A binder at this site on anthranilate/aminodeoxychorismate synthase component II, from a Planctomycetota bacterium, faced a mixed chemical problem. Strands, loops and a short helical turn placed hydrophobic side chains and glycines among charges of both signs, so a partner had to cover greasy surface while accommodating the polar groups beside it.

Target sequence: MLLIVDNRDSFTFNLVQALRGMGQEVRVRPASTLDARAVRALDPQRIVIGPGPGRPETAGASLEIIRAFAGALPILGVCLGHQAIAVQLGARLVVSRHLKHGQTTRITHSGVGLFRGLPSPLDQTRYNSLTIDPDSLPEELEITAHDGFGEIMGVRHRLWPLEGVQFHPEAIRSCRGIEVLRNFVEPWPSVPAEHAPSSVTTASTDTPELARHAP

Starting nanobody (VHH): QVQLQESGGGLVQAGGSLRLSCATSTHTSNLRSMAWFRQAPGKEREFVAVLFRKKGYTDYANSVKNRFTISRDNAKNTVYLQMNSLKPEDTAVYYCAAYTVRYSDGQTELQINWGQGTQVTVSS

Modelled complex:
Amino acid sequence: MLLIVDNRDSFTFNLVQALRGMGQEVRVRPASTLDARAVRALDPQRIVIGPGPGRPETAGASLEIIRAFAGALPILGVCLGHQAIAVQLGARLVVSRHLKHGQTTRITHSGVGLFRGLPSPLDQTRYNSLTIDPDSLPEELEITAHDGFGEIMGVRHRLWPLEGVQFHPEAIRSCRGIEVLRNFVEPWPSVPAEHAPSSVTTASTDTPELARHAP
Amino acid sequence: QVQLQESGGGLVQAGGSLRLSCATSTHTSNLRSMAWFRQAPGKEREFVAVLFRKKGYTDYANSVKNRFTISRDNAKNTVYLQMNSLKPEDTAVYYCAAYTVRYSDGQTELQINWGQGTQVTVSS
Repeated sequence: MLLIVDNRDSFTFNLVQALRGMGQEVRVRPASTLDARAVRALDPQRIVIGPGPGRPETAGASLEIIRAFAGALPILGVCLGHQAIAVQLGARLVVSRHLKHGQTTRITHSGVGLFRGLPSPLDQTRYNSLTIDPDSLPEELEITAHDGFGEIMGVRHRLWPLEGVQFHPEAIRSCRGIEVLRNFVEPWPSVPAEHAPSSVTTASTDTPELARHAP
Repeated sequence: QVQLQESGGGLVQAGGSLRLSCATSTHTSNLRSMAWFRQAPGKEREFVAVLFRKKGYTDYANSVKNRFTISRDNAKNTVYLQMNSLKPEDTAVYYCAAYTVRYSDGQTELQINWGQGTQVTVSS
């Protein structure tokens, strides 16, 4: 089961439709009705922290959920949820005055994580007025996407399956946005038998990008 | 008010090397990143390379990876673009951009400033 933490955004419906179209068992709960205990009782396999208005500090239990479950199960943050991941790990937000007549933004990405198998650049829809201050990005997070100017558009944790995007992959005008979401829910490609569970695992010293996802 | 001055452009043969420089007038504490863009005739301005100040993170367009290197002189507000193994398709006007912060109306705001550009021409 995939839990969407709903931060009262009109795009939540698009997220639900996209993820259900990929065969996911999706449950939606308002962030204001959740805490870590309620999420444990739901027993999700994956969590999506959805978009929403305002700042992550006032987005219901979103920060508490990230704190409690980051490193324990896969988490994707979209827009506000991306900011919540960063803020929970110590980043600051600043105002973005990028003056575009807001349709799409060209995103340059690293080709890893959510972006594996995707061309760079990609045009994605964004609506944010706040963005991560690049100088405040904690050491645990690496940049996976940016707008070419220096605005961070995607991050992931170096060790944990914890990723965020500032843009809206669920929006109709986001080029290959469905594939970004698919990369979150699809299992990693099969690993050779010698990397399967065994008495001797070296995942911490010479880990390929695909092996980072699986504990 | 951030002023950016590119230098180091010119004519070079294919396979050659060139180093661009960009000096900025901004206070170091306000700088977040420096980037290089380029624009060939009849094309849109395209991303080339970025360097984030505090984390030292760098990234490159796929077309220039392993040939171009962005770097910064820690003692100066200057960034460089070392361009090796140049190809005719690298011919463009190269622009420096600075991504800075300022405090305005109780908020910290990110801004983008551009240099005037420097021409790079790679002959076959």

Residues were numbered sequentially along each chain, not by an antibody scheme. All structures and effects on binding were computational predictions, and none was measured.

In the starting model, the binder's CDR1 and CDR2 met the target around D133 to L137, CDR3 ran along target V94 and V95, and framework aromatics lay against the target loop carrying F149. Each round was built on the working design, the best up to that point, and compared with it.

## Round 1: S33→M

Binder S33, in CDR1, only grazed target F149 and G150. In the S33→M variant, predicted recognition of the target was far poorer than in the working design. No reliable pose emerged, and the mutation was dropped. Methionine may have been too long for the space beside this loop.

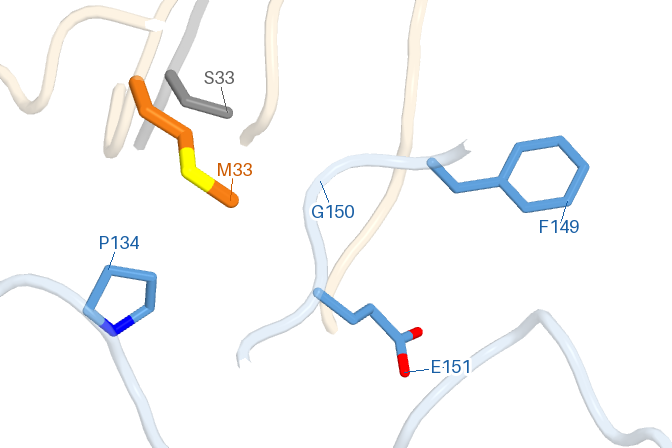
S33→M near target P134, F149, G150 and E151, with the old side chain gray, the new one orange and target residues blue. The close-ups each come from a single predicted structure, whose polar contacts are dashed; the text follows the consensus of the predictions, so the two can differ.

## Round 2: Q111→D

Binder Q111, in CDR3, had no persistent contact with the target. The complex with the Q111→D variant was predicted to be tighter than that of the working design. The aspartate packed against target R97, while the salt bridge from binder E44 to target R106 disappeared. A negative charge near the arginine plausibly helped, although the two formed no modelled salt bridge. Q111→D entered the working design.

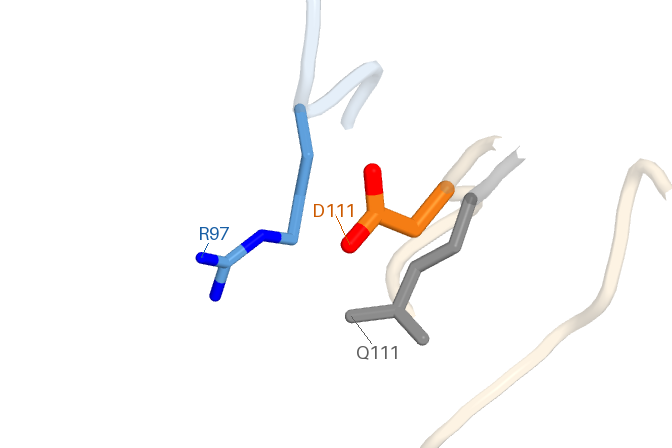
Q111→D beside target R97.

## Round 3: L110→P

Binder L110, in CDR3, packed on target V94 and made backbone-to-backbone hydrogen bonds with target V95 and R97. The computed effect of L110→P on binding was strongly unfavorable. The variant could not be placed with confidence and was discarded. Proline lacks an amide hydrogen and restricts the backbone, so it could have disrupted this strand-like pairing as well as the leucine's packing.

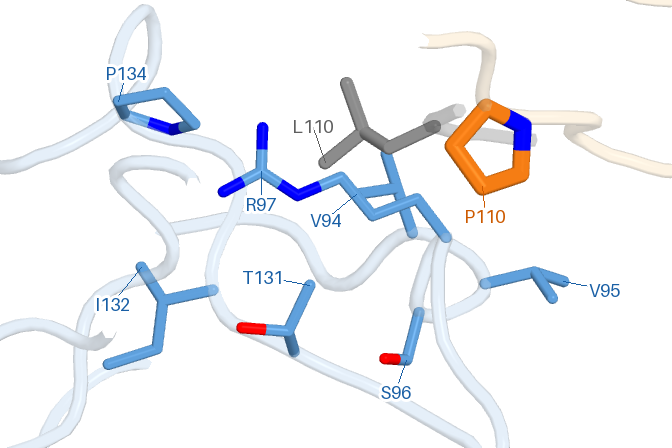
L110→P near target V94, V95, R97 and T131.

## Round 4: L31→N

Binder L31, in CDR1, made only glancing contact with target D135. With L31→N in place, the binder was predicted to fall far short of the working design. No dependable pose was found, and leucine stayed. So light a contact did not explain the loss; the leucine may instead have supported the shape of CDR1.

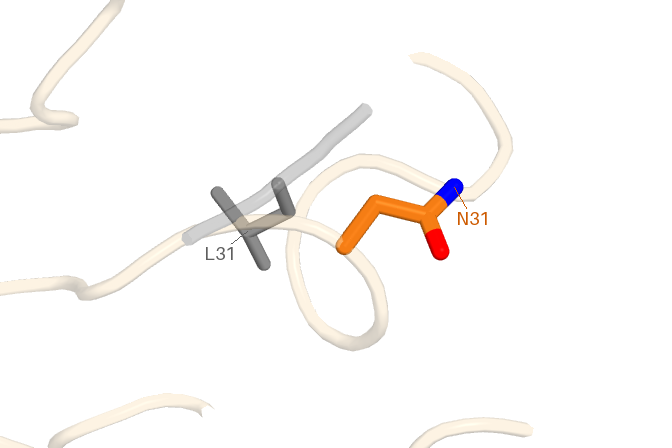
L31→N laid onto the earlier design's pose, with no target residue close enough to draw.

## Round 5: D111→S

Binder D111 rested against target R97. In the D111→S variant, modelled recognition was poorer than in the working design. Serine still packed on R97, so contact alone did not account for the difference. Both neutral residues tried here, glutamine and serine, trailed aspartate, which suggested that its charge mattered. D111 was retained.

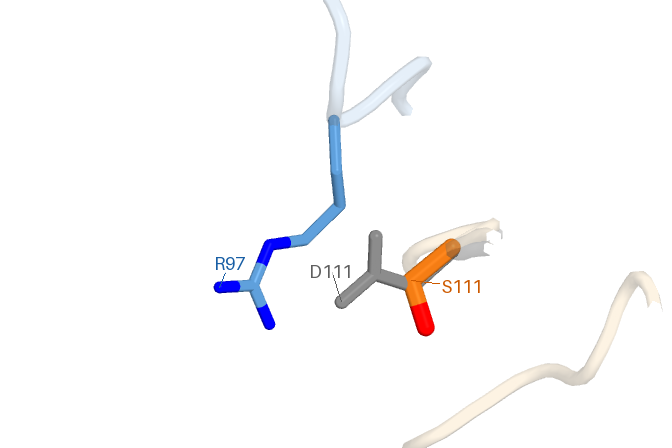
D111→S beside target R97.

## Round 6: L110→T

This mutation returned to the binder leucine that lay on target V94 and paired with the backbone of target V95 and R97. The L110→T complex was predicted to be much weaker than that of the working design. It had no trustworthy pose and was set aside. Threonine keeps the amide hydrogen that proline lacks, so the shared loss pointed toward a need for leucine's larger, nonpolar side chain.

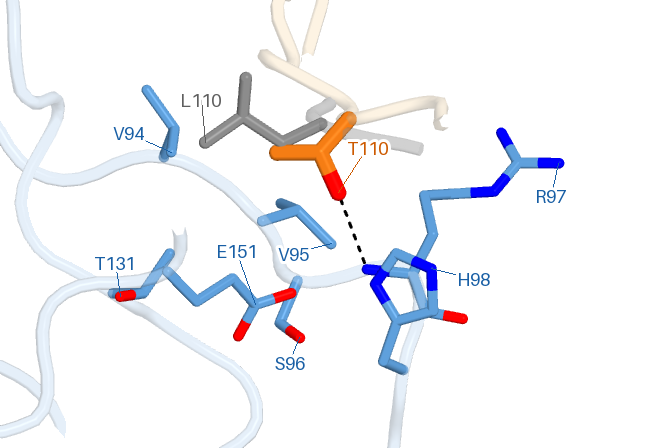
L110→T near target V94, V95, R97, T131 and E151.

## Round 7: L110→D

Here a carboxylate replaced binder L110, with its packing on target V94 and its backbone bonds to target V95 and R97. The predicted effect of L110→D on binding was strongly unfavorable. The binding geometry was left uncertain, and the mutation was not kept. Although aspartate had suited neighboring position 111, here it probably put a charge where hydrophobic packing was needed.

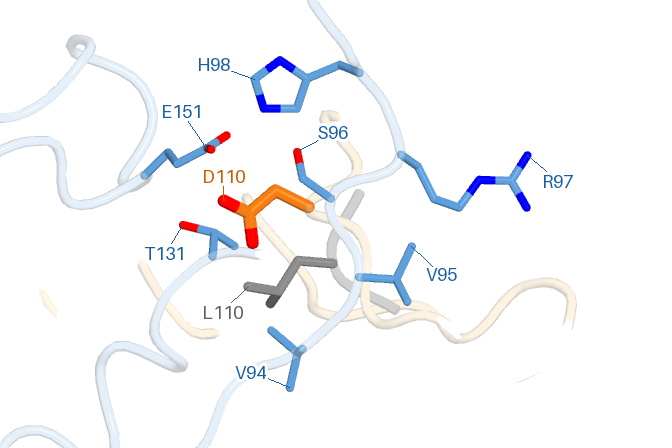
L110→D laid onto the earlier design's pose, near target V94, V95, R97 and E151.

## Round 8: Y57→W/R102→Q

Binder Y57, in CDR2, packed on target I143, and binder R102, in CDR3, sat near the like charge of target R97. With Y57→W/R102→Q in place, the binder was expected to underperform the working design by a wide margin. No credible pose resulted, and both mutations were dropped. The larger indole may have fitted poorly against I143, but its effect could not be separated from that of the glutamine.

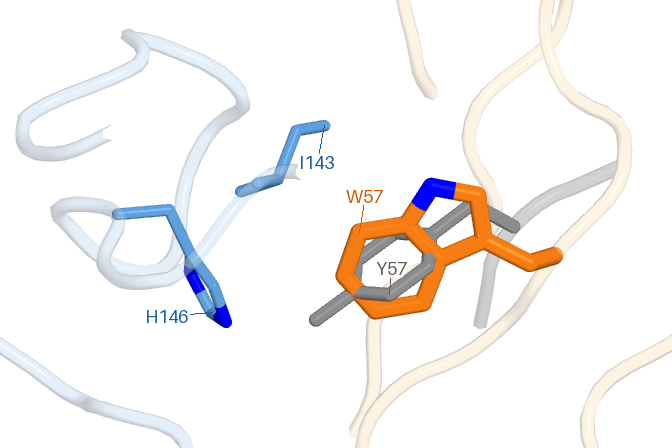
Y57→W laid onto the earlier design's pose, near target I143 and H146.

## Round 9: L110→K

Binder L110 still covered target V94 and hydrogen-bonded through its backbone to target V95 and R97. In the L110→K variant, predicted recognition was far poorer than in the working design. The model offered no reliable placement, so leucine remained. Lysine's long carbon chain apparently could not stand in for a branched, uncharged side chain, and its charge may also have clashed with target R97.

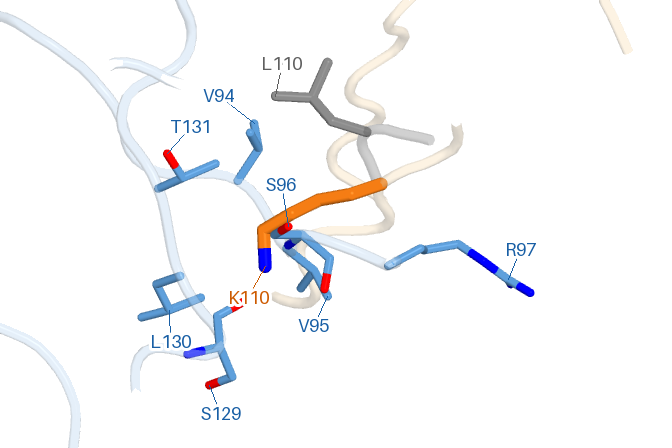
L110→K laid onto the earlier design's pose, near target V94, V95, R97 and T131.

## Round 10: S33→Y

In the working design, binder S33 formed a hydrogen bond to the backbone of target F149. The S33→Y complex was computed to be much weaker than that of the working design. It lacked a convincing pose and was not carried forward. Like methionine, tyrosine is far bulkier than serine, suggesting a tight space suited to a small hydrogen-bonding group.

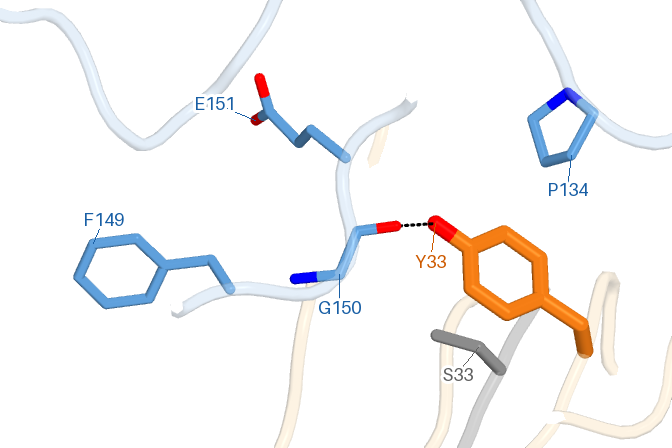
S33→Y near target P134, F149, G150 and E151.

## Round 11: T108→Y

Binder T108, in CDR3, packed on target V94 and shared a backbone hydrogen bond with target V95. The modelled effect of T108→Y on binding was unfavorable. Tyrosine kept the backbone bond but lost the V94 packing. Elsewhere, binder E44 regained its salt bridge to target R106, and binder Y99 lost a hydrogen bond to target E151. The compact, branched threonine probably fitted the valine better, and it was kept.

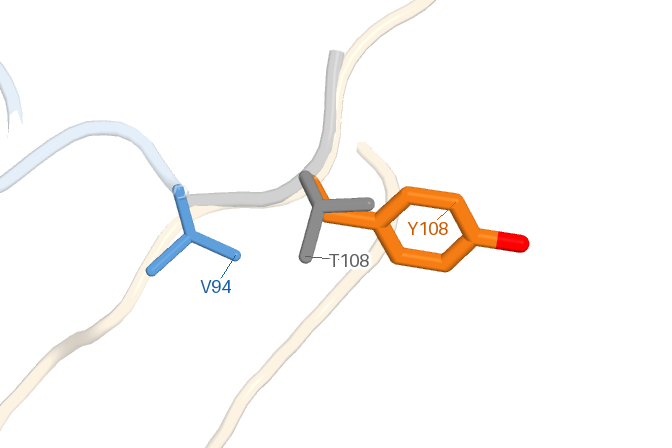
T108→Y beside target V94.

## Round 12: T108→E

Glutamate next replaced the same binder threonine, which touched target V94 and the backbone of target V95. With T108→E in place, the binder was predicted to do far worse than the working design. No pose could be trusted, and the mutation was discarded. Like tyrosine, glutamate lacks threonine's β-branch, which favors an extended backbone, and a charge beside the valine may have added to the cost.

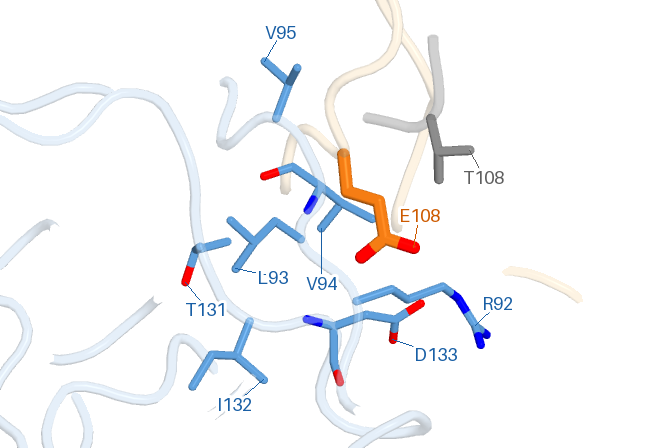
T108→E laid onto the earlier design's pose, near target R92, V94, V95 and D133.

## Round 13: K55→Y/R102→D

Binder K55, in CDR2, hydrogen-bonded to the backbone of target L137 and formed a salt bridge with target E139, while binder R102 lay near target R97. In the K55→Y/R102→D variant, predicted recognition was poorer than in the working design. Y55 kept the hydrogen bond but only packed on E139, D102 made no lasting contact, and binder Y99 gained packing on target P134. Losing the salt bridge may have outweighed any relief of repulsion, though neither mutation was tested alone. Both were dropped.

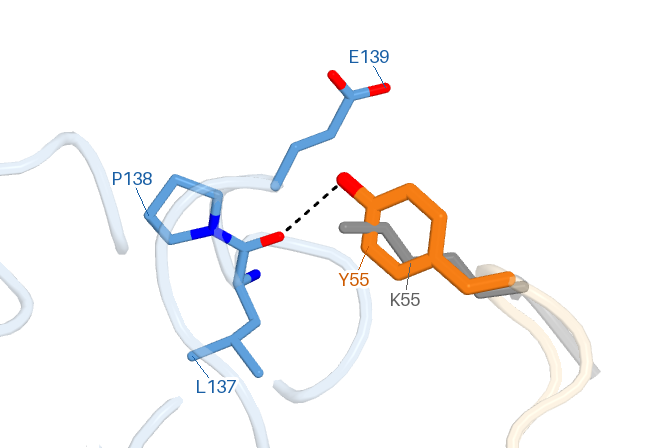
K55→Y near target L137, P138 and E139.

## Round 14: Y99→L

Binder Y99, in CDR3, packed on target F149, G150 and E151 and hydrogen-bonded to E151. The Y99→L complex was predicted to be much tighter than that of the working design. Leucine kept the packing on F149 and G150 but gave up E151. Binder A97 now reached target F149, and the salt bridge from binder E44 to target R106 returned. The smaller side chain probably let the binder settle more snugly around F149, which was worth more than the hydrogen bond. Y99→L joined Q111→D in the working design.

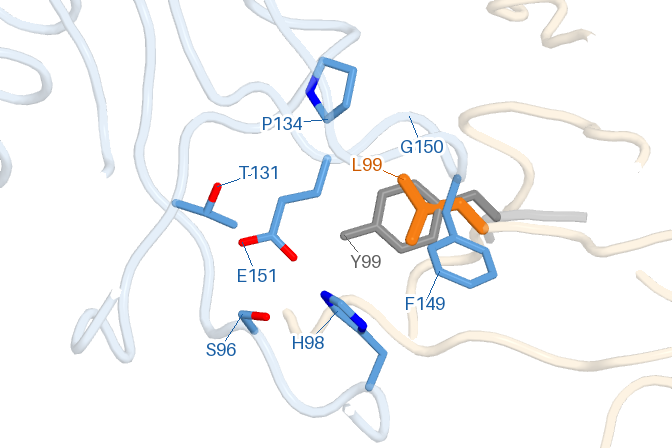
Y99→L near target P134, F149, G150 and E151.

## Round 15: L110→K

L110→K was tried again in the updated working design, where binder L110 packed on target T131 as well as V94 and kept its backbone bonds to target V95 and R97. The computed effect on binding was strongly unfavorable. Again no dependable pose appeared, and leucine stayed. All four substitutes tried here had fared badly, consistent with a need for leucine's shape and hydrophobicity.

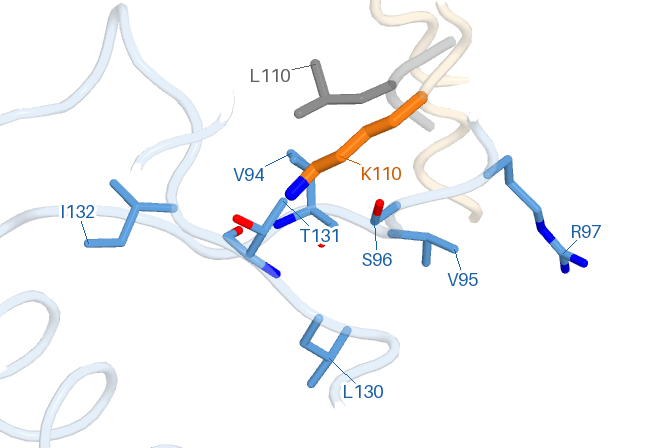
L110→K laid onto the earlier design's pose, near target V94, R97, T131 and I132.

## Round 16: Y57→F/R102→V

Binder Y57 packed on target I143, while binder R102 by now had no consistent target contact. With Y57→F/R102→V in place, the binder was predicted to outbind the working design. F57 still packed on I143, and V102 made no regular contact, so the contacts did not explain the gain. A ring without a hydroxyl may have suited the isoleucine, or removing a positive charge may have helped, but neither could be credited alone. Both were kept.

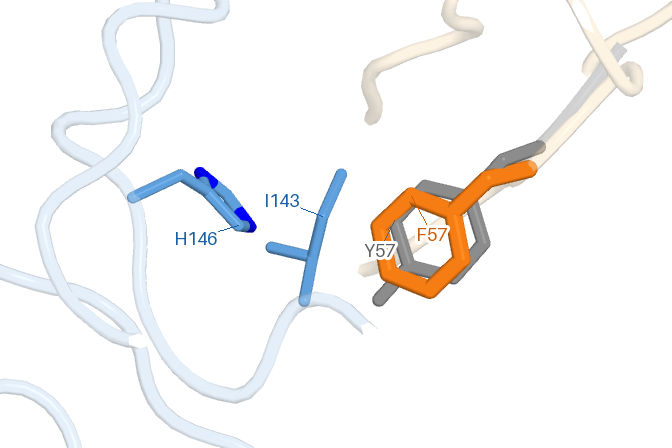
Y57→F near target I143 and H146.

## What the predictions favored

The best design overall carried Y57→F/Y99→L/R102→V/Q111→D. Its interface was modelled with confidence, and its predicted binding was far better than that of the starting nanobody.

Final sequence: QVQLQESGGGLVQAGGSLRLSCATSTHTSNLRSMAWFRQAPGKEREFVAVLFRKKGFTDYANSVKNRFTISRDNAKNTVYLQMNSLKPEDTAVYYCAALTVVYSDGQTELDINWGQGTQVTVSS

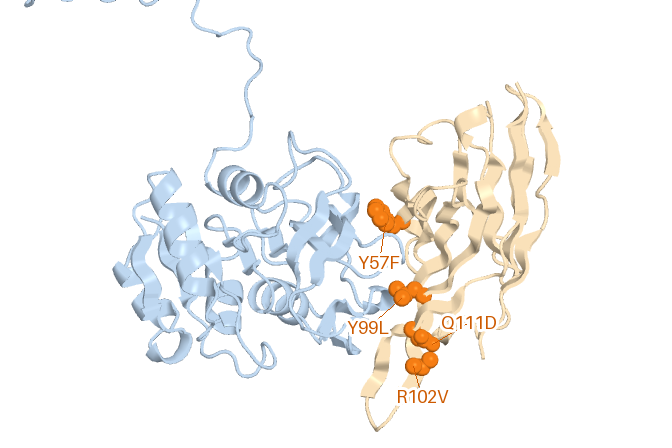
The whole final complex, with the target pale blue, the binder pale orange and the side chains that differ from the start as orange spheres.

The predictions favored a close hydrophobic fit in two places. Around target F149, binder F37, A97, L99, I112 and W114 supplied packing, with leucine preferred to tyrosine at 99 and a small serine at 33 bonding to the target backbone. Along target V94 and V95, binder T108 and L110 combined backbone pairing with compact, branched side chains.

Binder F47 covered target H146 and G148, while F52 and F57 met target I143. Salt bridges completed the interface: binder R32 with target D133 and D135, R53 with target D135, K55 with target E139, and E44 with target R106. These bridges were not tested individually. Aspartate was favored at binder position 111, although it had no steady target contact in the final model.

The changes to avoid, by these predictions, were bulk at binder position 33, tyrosine or glutamate at 108, and proline, threonine or a charge at 110. Binder L31 was also better kept than made asparagine, even though it scarcely met the target.